The target is acylphosphatase from Alphaproteobacteria.

Target sequence: MKKHLLIFGKVQGVGFRNWLYVKATEKNVHGWVKNTIKGEVEALLIGNNKDVNEIIKQCEIGPSTSRVMEIKIQDYKQDYFGKSFSVIH

Starting nanobody, numbered sequentially along the chain: QLQLQESGPGLVKPSETLSLTCTVSGGSVISSGALVGWIRQPPGKGLEWIGHILMDGQTEYEPSLENRVTISVDTSKNQFSLKLSSVTAADTAVYYCARQDFEENSSHRGQGTLVTVSS

Structure prediction before any mutation:
Amino acid sequence: MKKHLLIFGKVQGVGFRNWLYVKATEKNVHGWVKNTIKGEVEALLIGNNKDVNEIIKQCEIGPSTSRVMEIKIQDYKQDYFGKSFSVIH
Amino acid sequence: QLQLQESGPGLVKPSETLSLTCTVSGGSVISSGALVGWIRQPPGKGLEWIGHILMDGQTEYEPSLENRVTISVDTSKNQFSLKLSSVTAADTAVYYCARQDFEENSSHRGQGTLVTVSS
Repeated sequence: MKKHLLIFGKVQGVGFRNWLYVKATEKNVHGWVKNTIKGEVEALLIGNNKDVNEIIKQCEIGPSTSRVMEIKIQDYKQDYFGKSFSVIH
Repeated sequence: QLQLQESGPGLVKPSETLSLTCTVSGGSVISSGALVGWIRQPPGKGLEWIGHILMDGQTEYEPSLENRVTISVDTSKNQFSLKLSSVTAADTAVYYCARQDFEENSSHRGQGTLVTVSS
């Protein structure tokens, strides 16, 4: 399962990227997370269906300092070969 | 239409450095929504990831190669490159450059170039 997420709300400057790094690393989910210039958090999640879906469900809440309002989710249909989960600065 | 083309020597001697360049046309090598990288296919094997440059310029390399590999970008020539040092016959492969665009949910790959490591 490969999912591209765009996460809206009070999601930047609240530890969201590091929180997601921890969640993804715990479940061996690969990909990346970054802040956008429009104030969103953007992520690519690659892993087995159960683990990716669990992380997406956790993203609906986020870290306690965040306020997630909406998540846009799309299938990522191309190959991704990276073997870690990276925080993009 | 964005296109990628590999270039470089097709024959490299053992212990020397394999050096390849990817020229990007029809688009920019650098983009906030895309990454660029290298993959290879040894004879009779599947695709092997070598590494890529992420959207913020940080690099990630295949762990078994990371002490021998450097990937870099030349924005003035709209190119990115691969250097793989201390090559052996195990590095004989078809090498492909690739660019993945997360905003368009698409990827582009060159035609590939065979590099043979031989005396």

Every structure and outcome described here was predicted by computation rather than measured.

## Step 1: D56S+E60Y

D56S+E60Y ranked far worse than the starting design. In the binder's CDR2, Asp56 had rested against target Ile88 and hydrogen-bonded to the His89 backbone, whereas serine made no lasting contact. Binder Glu60 had bonded to the target's Lys83 backbone and to Ser84. Tyrosine instead lay against target Ser84 and Ser86 and bonded to the Val87 backbone, and the whole nanobody shifted.

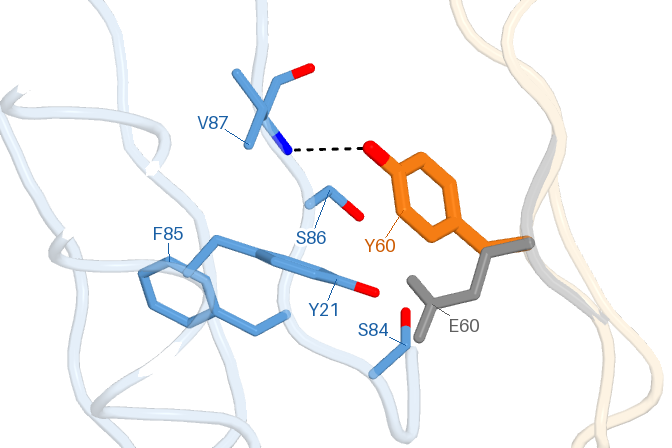
E60Y near target Ser84, Ser86 and Val87, with the old binder laid onto the new pose, the old side chain gray, the new one orange and target residues blue. Dashes in these pictures mark polar contacts in a single prediction; some don't hold up in repeat predictions, and the text doesn't count them.

## Step 2: M55V+S107L

M55V+S107L was computed to be strongly unfavorable. Binder Met55 had touched target Trp32 and Ile88, and Ser107 in CDR3 had hydrogen-bonded to target Gln78. Valine has less reach and leucine lacks a hydroxyl, so either could have mattered, but the variant could not be placed reliably on the target.

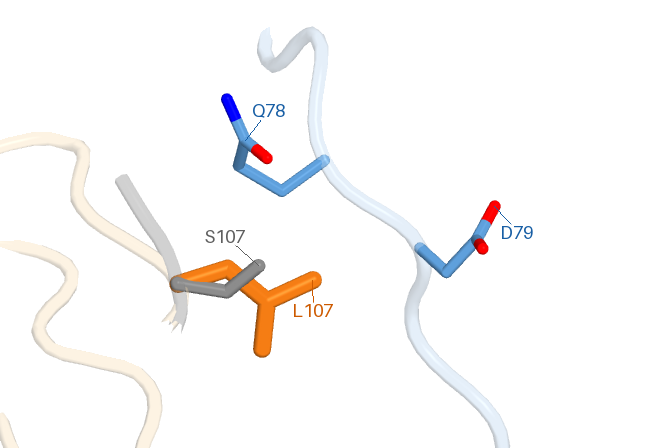
S107L near target Gln78 and Asp79, with the variant laid onto the earlier pose.

## Step 3: S32W+D56Y

With S32W+D56Y, predicted binding was much weaker. The backbone of Ser32 in CDR1 had bonded to target Lys34, while binder Asp56 met the target's C-terminal end. No dependable complex emerged, perhaps because large rings were hard to fit where small polar residues had been.

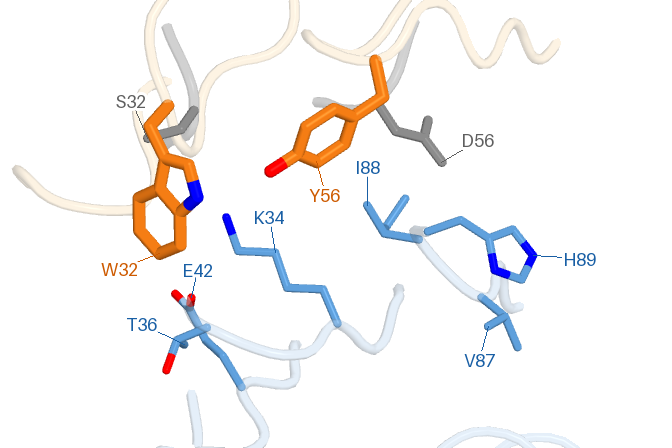
D56Y and S32W overlaid on the earlier pose, near target Lys34, Ile88 and His89.

## Step 4: D56W+S107M

D56W+S107M came out far behind in the prediction. The edits removed the polar groups that had bonded to target His89 and Gln78. Added hydrophobic bulk apparently did not compensate, although the uncertain placement left the new contacts unknown.

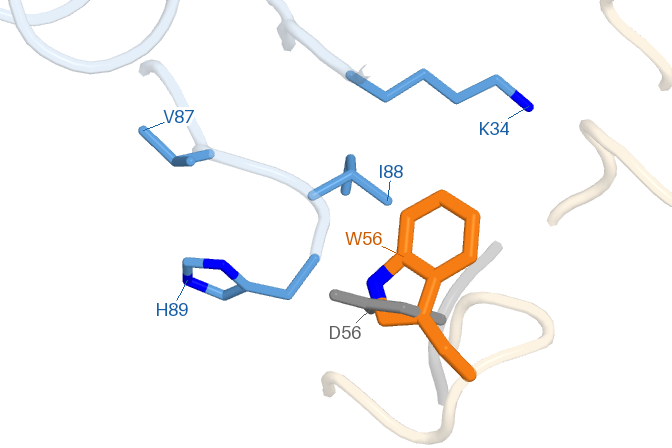
D56W overlaid on the earlier pose, beside target Val87, Ile88 and His89.

## Step 5: M55Y+Q58S

M55Y+Q58S was predicted to weaken binding greatly. Gln58 in CDR2 had reached the backbone of target Val87, a distance serine probably could not span. A rigid tyrosine may also have fitted target Trp32 and Ile88 less well than flexible methionine. The model gave no trustworthy arrangement in which to check either idea.

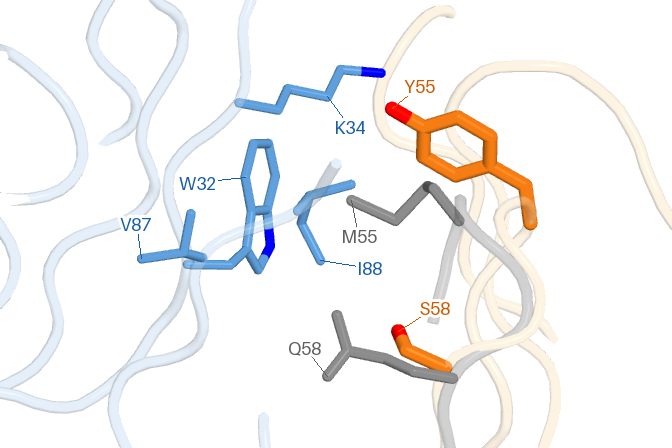
M55Y and Q58S overlaid on the earlier pose, with target Trp32, Val87 and Ile88.

## Step 6: D56N+E60L

D56N+E60L ranked far worse, so the starting sequence remained the working design. Both CDR2 carboxylates were gone, and the binder found no convincing orientation. Leucine's side chain cannot reproduce glutamate's hydrogen bonds to target Lys83 and Ser84, but the milder asparagine edit may have contributed too.

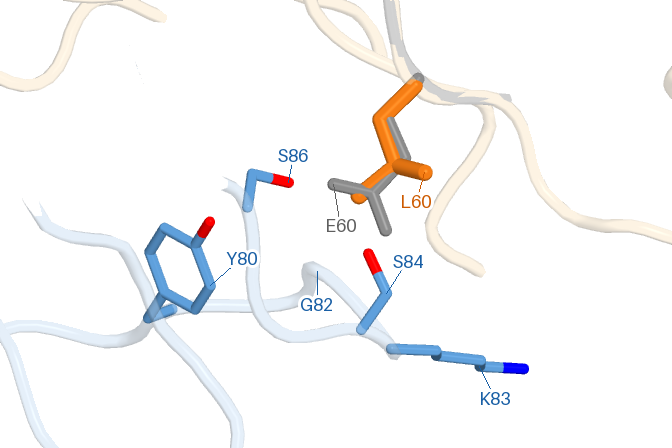
E60L overlaid on the earlier pose, beside target Gly82, Lys83 and Ser84.

## Step 7: S32D+G33S

S32D+G33S came out ahead in the prediction and became the working design. In CDR1, Asp32 kept the backbone hydrogen bond to target Lys34, and Ser33 grazed that lysine where glycine had made no stable contact. Farther away, binder Gln100 gained packing and a hydrogen bond with target Tyr76, while binder Asn105 lost its contact with that ring. A negative charge near the lysine plausibly helped, though this step could not separate the edits.

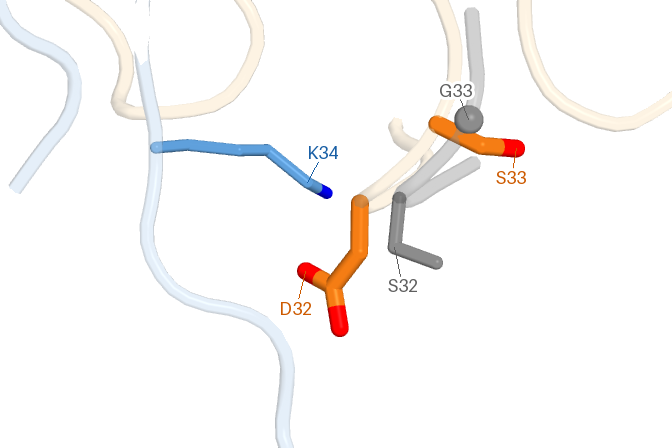
S32D and G33S beside target Lys34.

## Step 8: L54F+E103L

L54F+E103L was predicted to strengthen binding, and both edits were carried forward. Leu54 in CDR2 had reached only target Ile88, whereas phenylalanine also covered Trp32 and Ser86. Glu103 in CDR3 had lacked a steady partner, but leucine settled against His4, Leu6 and Glu42 on the target's strands. Binder Ser33 also gained a hydrogen bond to target Glu42, although binder Met55 lost touch with target Trp32. Broader nonpolar contact and removal of an acid near Glu42 are both reasonable explanations.

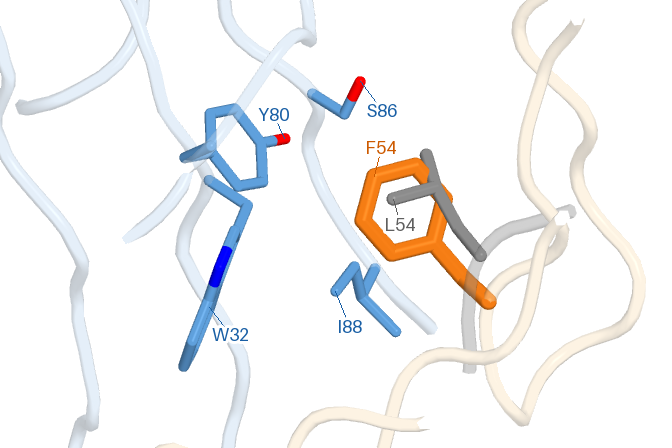
L54F among target Trp32, Tyr80, Ser86 and Ile88.

## Step 9: M55Y+Q58R

M55Y+Q58R fell far behind the working design in the prediction. Binder Met55 had been lying against target Lys34, with binder Gln58 still bonded to the target's Val87 backbone. The variant had no reliable placement. Tyrosine at 55 had now fared poorly with both a short and a long residue at 58, but both variants also lost the glutamine, leaving the cause open.

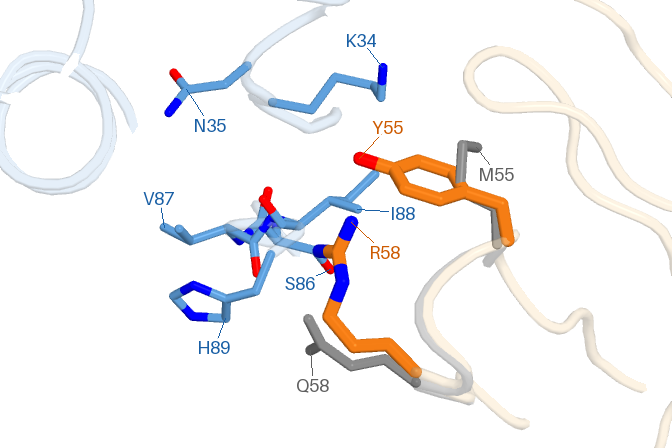
Q58R and M55Y overlaid on the earlier pose, near target Lys34, Val87 and Ile88.

## Step 10: E60Y+N105E

For E60Y+N105E, predicted binding was far weaker. Asn105 in CDR3 had hydrogen-bonded to the backbone of target Asp75 and Lys77, much as binder Glu60 did at target Lys83 and Ser84. Disturbing both sets of backbone contacts may explain why no well-defined complex resulted.

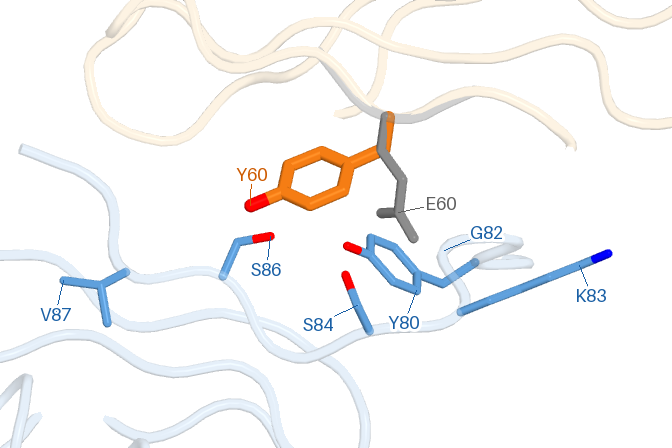
E60Y overlaid on the earlier pose, near target Gly82, Lys83 and Ser84.

## Step 11: D101K+F102W

D101K+F102W was computed to be highly unfavorable. In CDR3, Asp101 had only brushed target Tyr76, and lysine found no lasting partner. Binder Phe102 had nestled among target Trp32, Leu44, Tyr76 and Tyr80. Tryptophan kept the aromatic neighbors but lost Leu44, and binder Leu103 came away from target His4 and Leu6. That suggests a ring too large for the site, although the charge reversal could also have disturbed the loop.

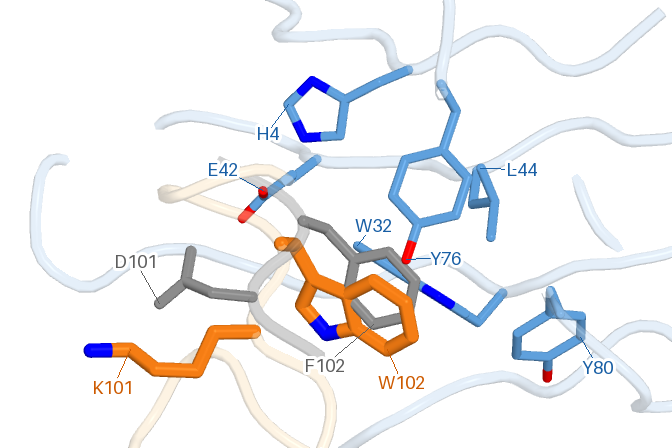
F102W and D101K with target Trp32, Leu44, Tyr76 and Tyr80.

## Step 12: N105L

N105L alone ranked far worse. Leucine still touched target Tyr76 and kept the main-chain bond to Gln78, but the amide's bonds to the target backbone at Asp75 and Lys77 disappeared. Binder Ser33, Phe102 and Leu103 also lost contacts with target Glu42, Leu44 and His4, respectively. Asparagine therefore seems to hold CDR3 in position, which would also fit the glutamate result in step 10.

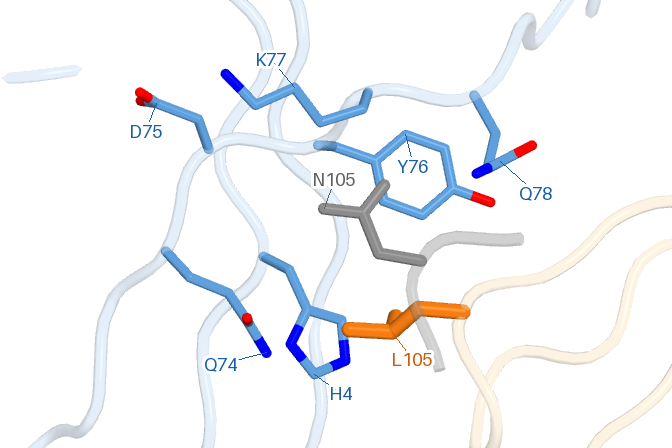
N105L beside target Asp75, Tyr76, Lys77 and Gln78.

## Step 13: D32I+E60D

D32I+E60D was predicted to weaken binding sharply. In the working design, binder Asp32 formed a salt bridge with target Lys34, despite lying near the like-charged target Glu42. Isoleucine cannot make that bridge, and aspartate at binder position 60 may have been too short to reach the target loop. The variant's placement was too uncertain to tell.

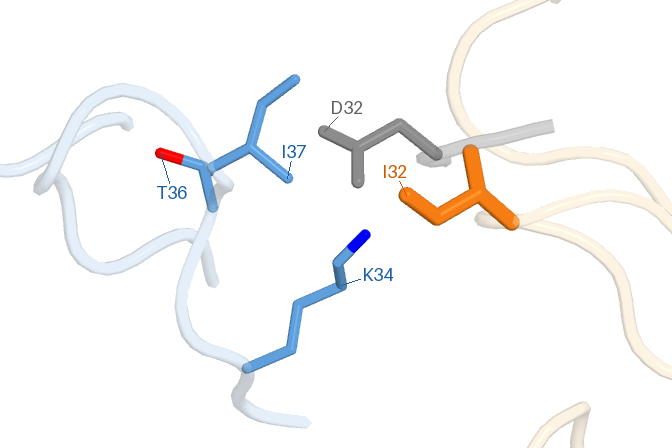
D32I near target Lys34, Thr36 and Ile37.

## Step 14: S33K+D56N

S33K+D56N came out far behind in the prediction. Binder Ser33 had bonded to target Glu42, and binder Asp56 to the target's His89 backbone, but the variant yielded no credible complex. Lysine might seem a natural partner for Glu42, yet it may have been too long or too close to target Lys34. Losing the charge at binder position 56 was another possible cause.

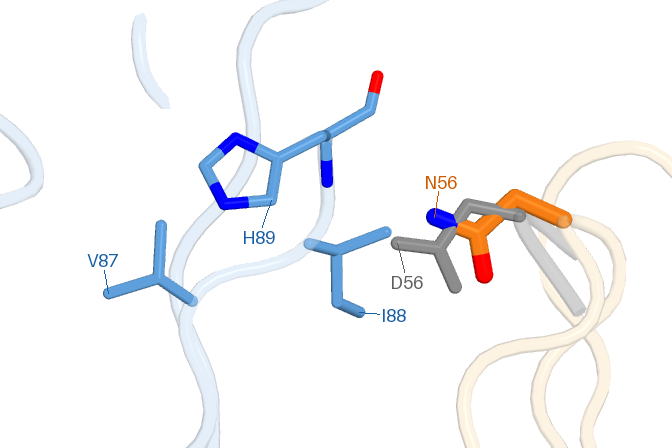
D56N beside target Val87, Ile88 and His89.

## Step 15: H52Y

H52Y was computed to be favorable and joined the working design. His52 in CDR2 had contacted only target Tyr80. Tyrosine extended along target Tyr80, Phe81 and Gly82 and hydrogen-bonded to the Phe81 backbone. Binder Met55 regained target Trp32, while binder Leu35 lost Tyr80. The longer, hydroxyl-tipped ring probably suited a loop that offers both aromatic surface and exposed backbone.

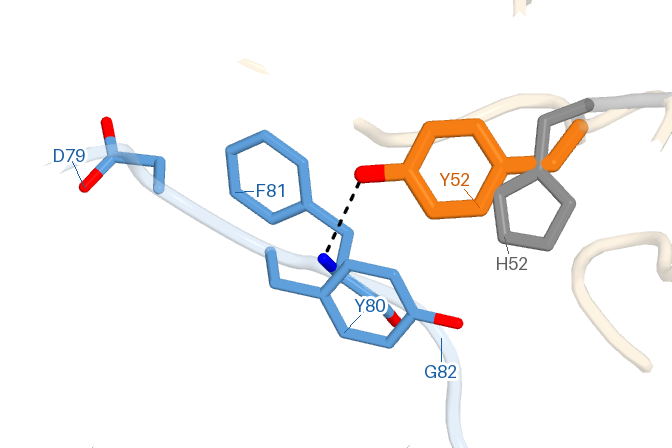
H52Y alongside target Tyr80, Phe81 and Gly82.

## Step 16: D56Y+Q100F

D56Y+Q100F made predicted binding much weaker. Gln100 in CDR3 had bonded to target Tyr76 and the Asp79 backbone, which a phenylalanine side chain cannot do. Binder Asp56, the partner of target His89, was also gone, and the complex could not be modelled with confidence.

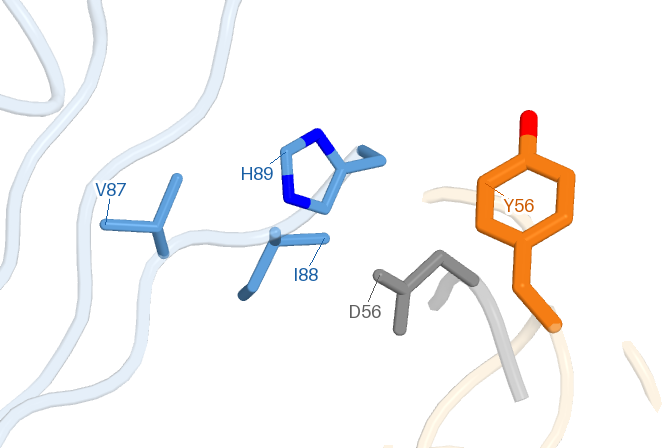
D56Y near target Val87, Ile88 and His89.

## Step 17: S33G

S33G, a return to the starting residue, ranked far worse. Glycine only skimmed target Lys34 and Glu42, losing serine's hydrogen bond to the latter. Binder Asp32 lost its backbone bond to Lys34, and binder Met55 left target Trp32 and Ile88. Ser33 thus mattered in this background, probably both through its hydroxyl and by making CDR1 less flexible.

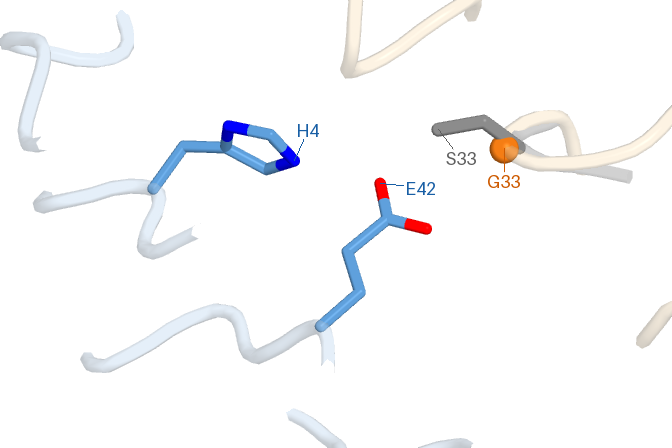
S33G near target His4 and Glu42.

## What the target wants

The best design was the working design from step 15. It carried S32D+G33S+H52Y+L54F+E103L and ranked far better than the start, with a confidently predicted interface.

Final sequence: QLQLQESGPGLVKPSETLSLTCTVSGGSVISDSALVGWIRQPPGKGLEWIGYIFMDGQTEYEPSLENRVTISVDTSKNQFSLKLSSVTAADTAVYYCARQDFLENSSHRGQGTLVTVSS

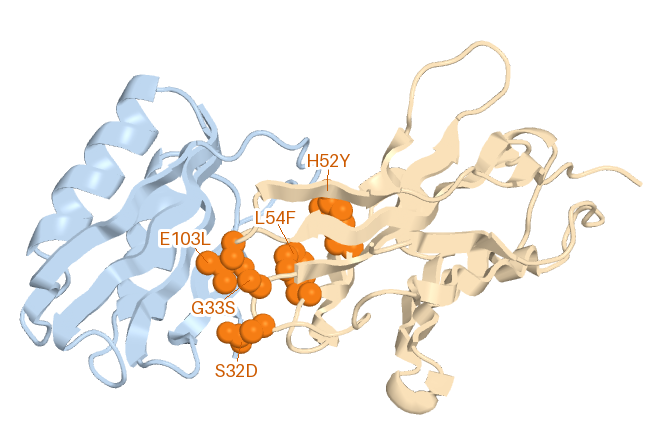
The whole final complex, with the target pale blue, the binder pale orange and side chains that differ from the start as orange spheres.

The predictions favor a well-fitted hydrophobic center. Binder Phe54, Met55 and Phe102 cover the surface around target Trp32, Leu44 and Ile88, and binder Leu103 extends that cover to target His4 and Leu6. The target loop from Tyr80 to Lys83 is best met by tyrosine at binder position 52, supported by framework Ile39 and Trp49, with framework Glu62 pairing with Lys83.

Around that center, they favor polar side chains of suitable length. Single edits give the clearest support for binder Ser33, facing target Glu42, and binder Asn105, facing the target backbone. Binder Asp32 complements target Lys34, while binder Asp56, Gln58, Glu60 and Gln100 all bond to target backbone. Every replacement of these residues ranked far worse, though always alongside another edit.

The predictions argue against trading those polar groups for hydrophobic bulk and, less certainly, against enlarging binder Phe102 or replacing Met55. Larger rings were favored where they extended existing packing and left the surrounding hydrogen bonds intact.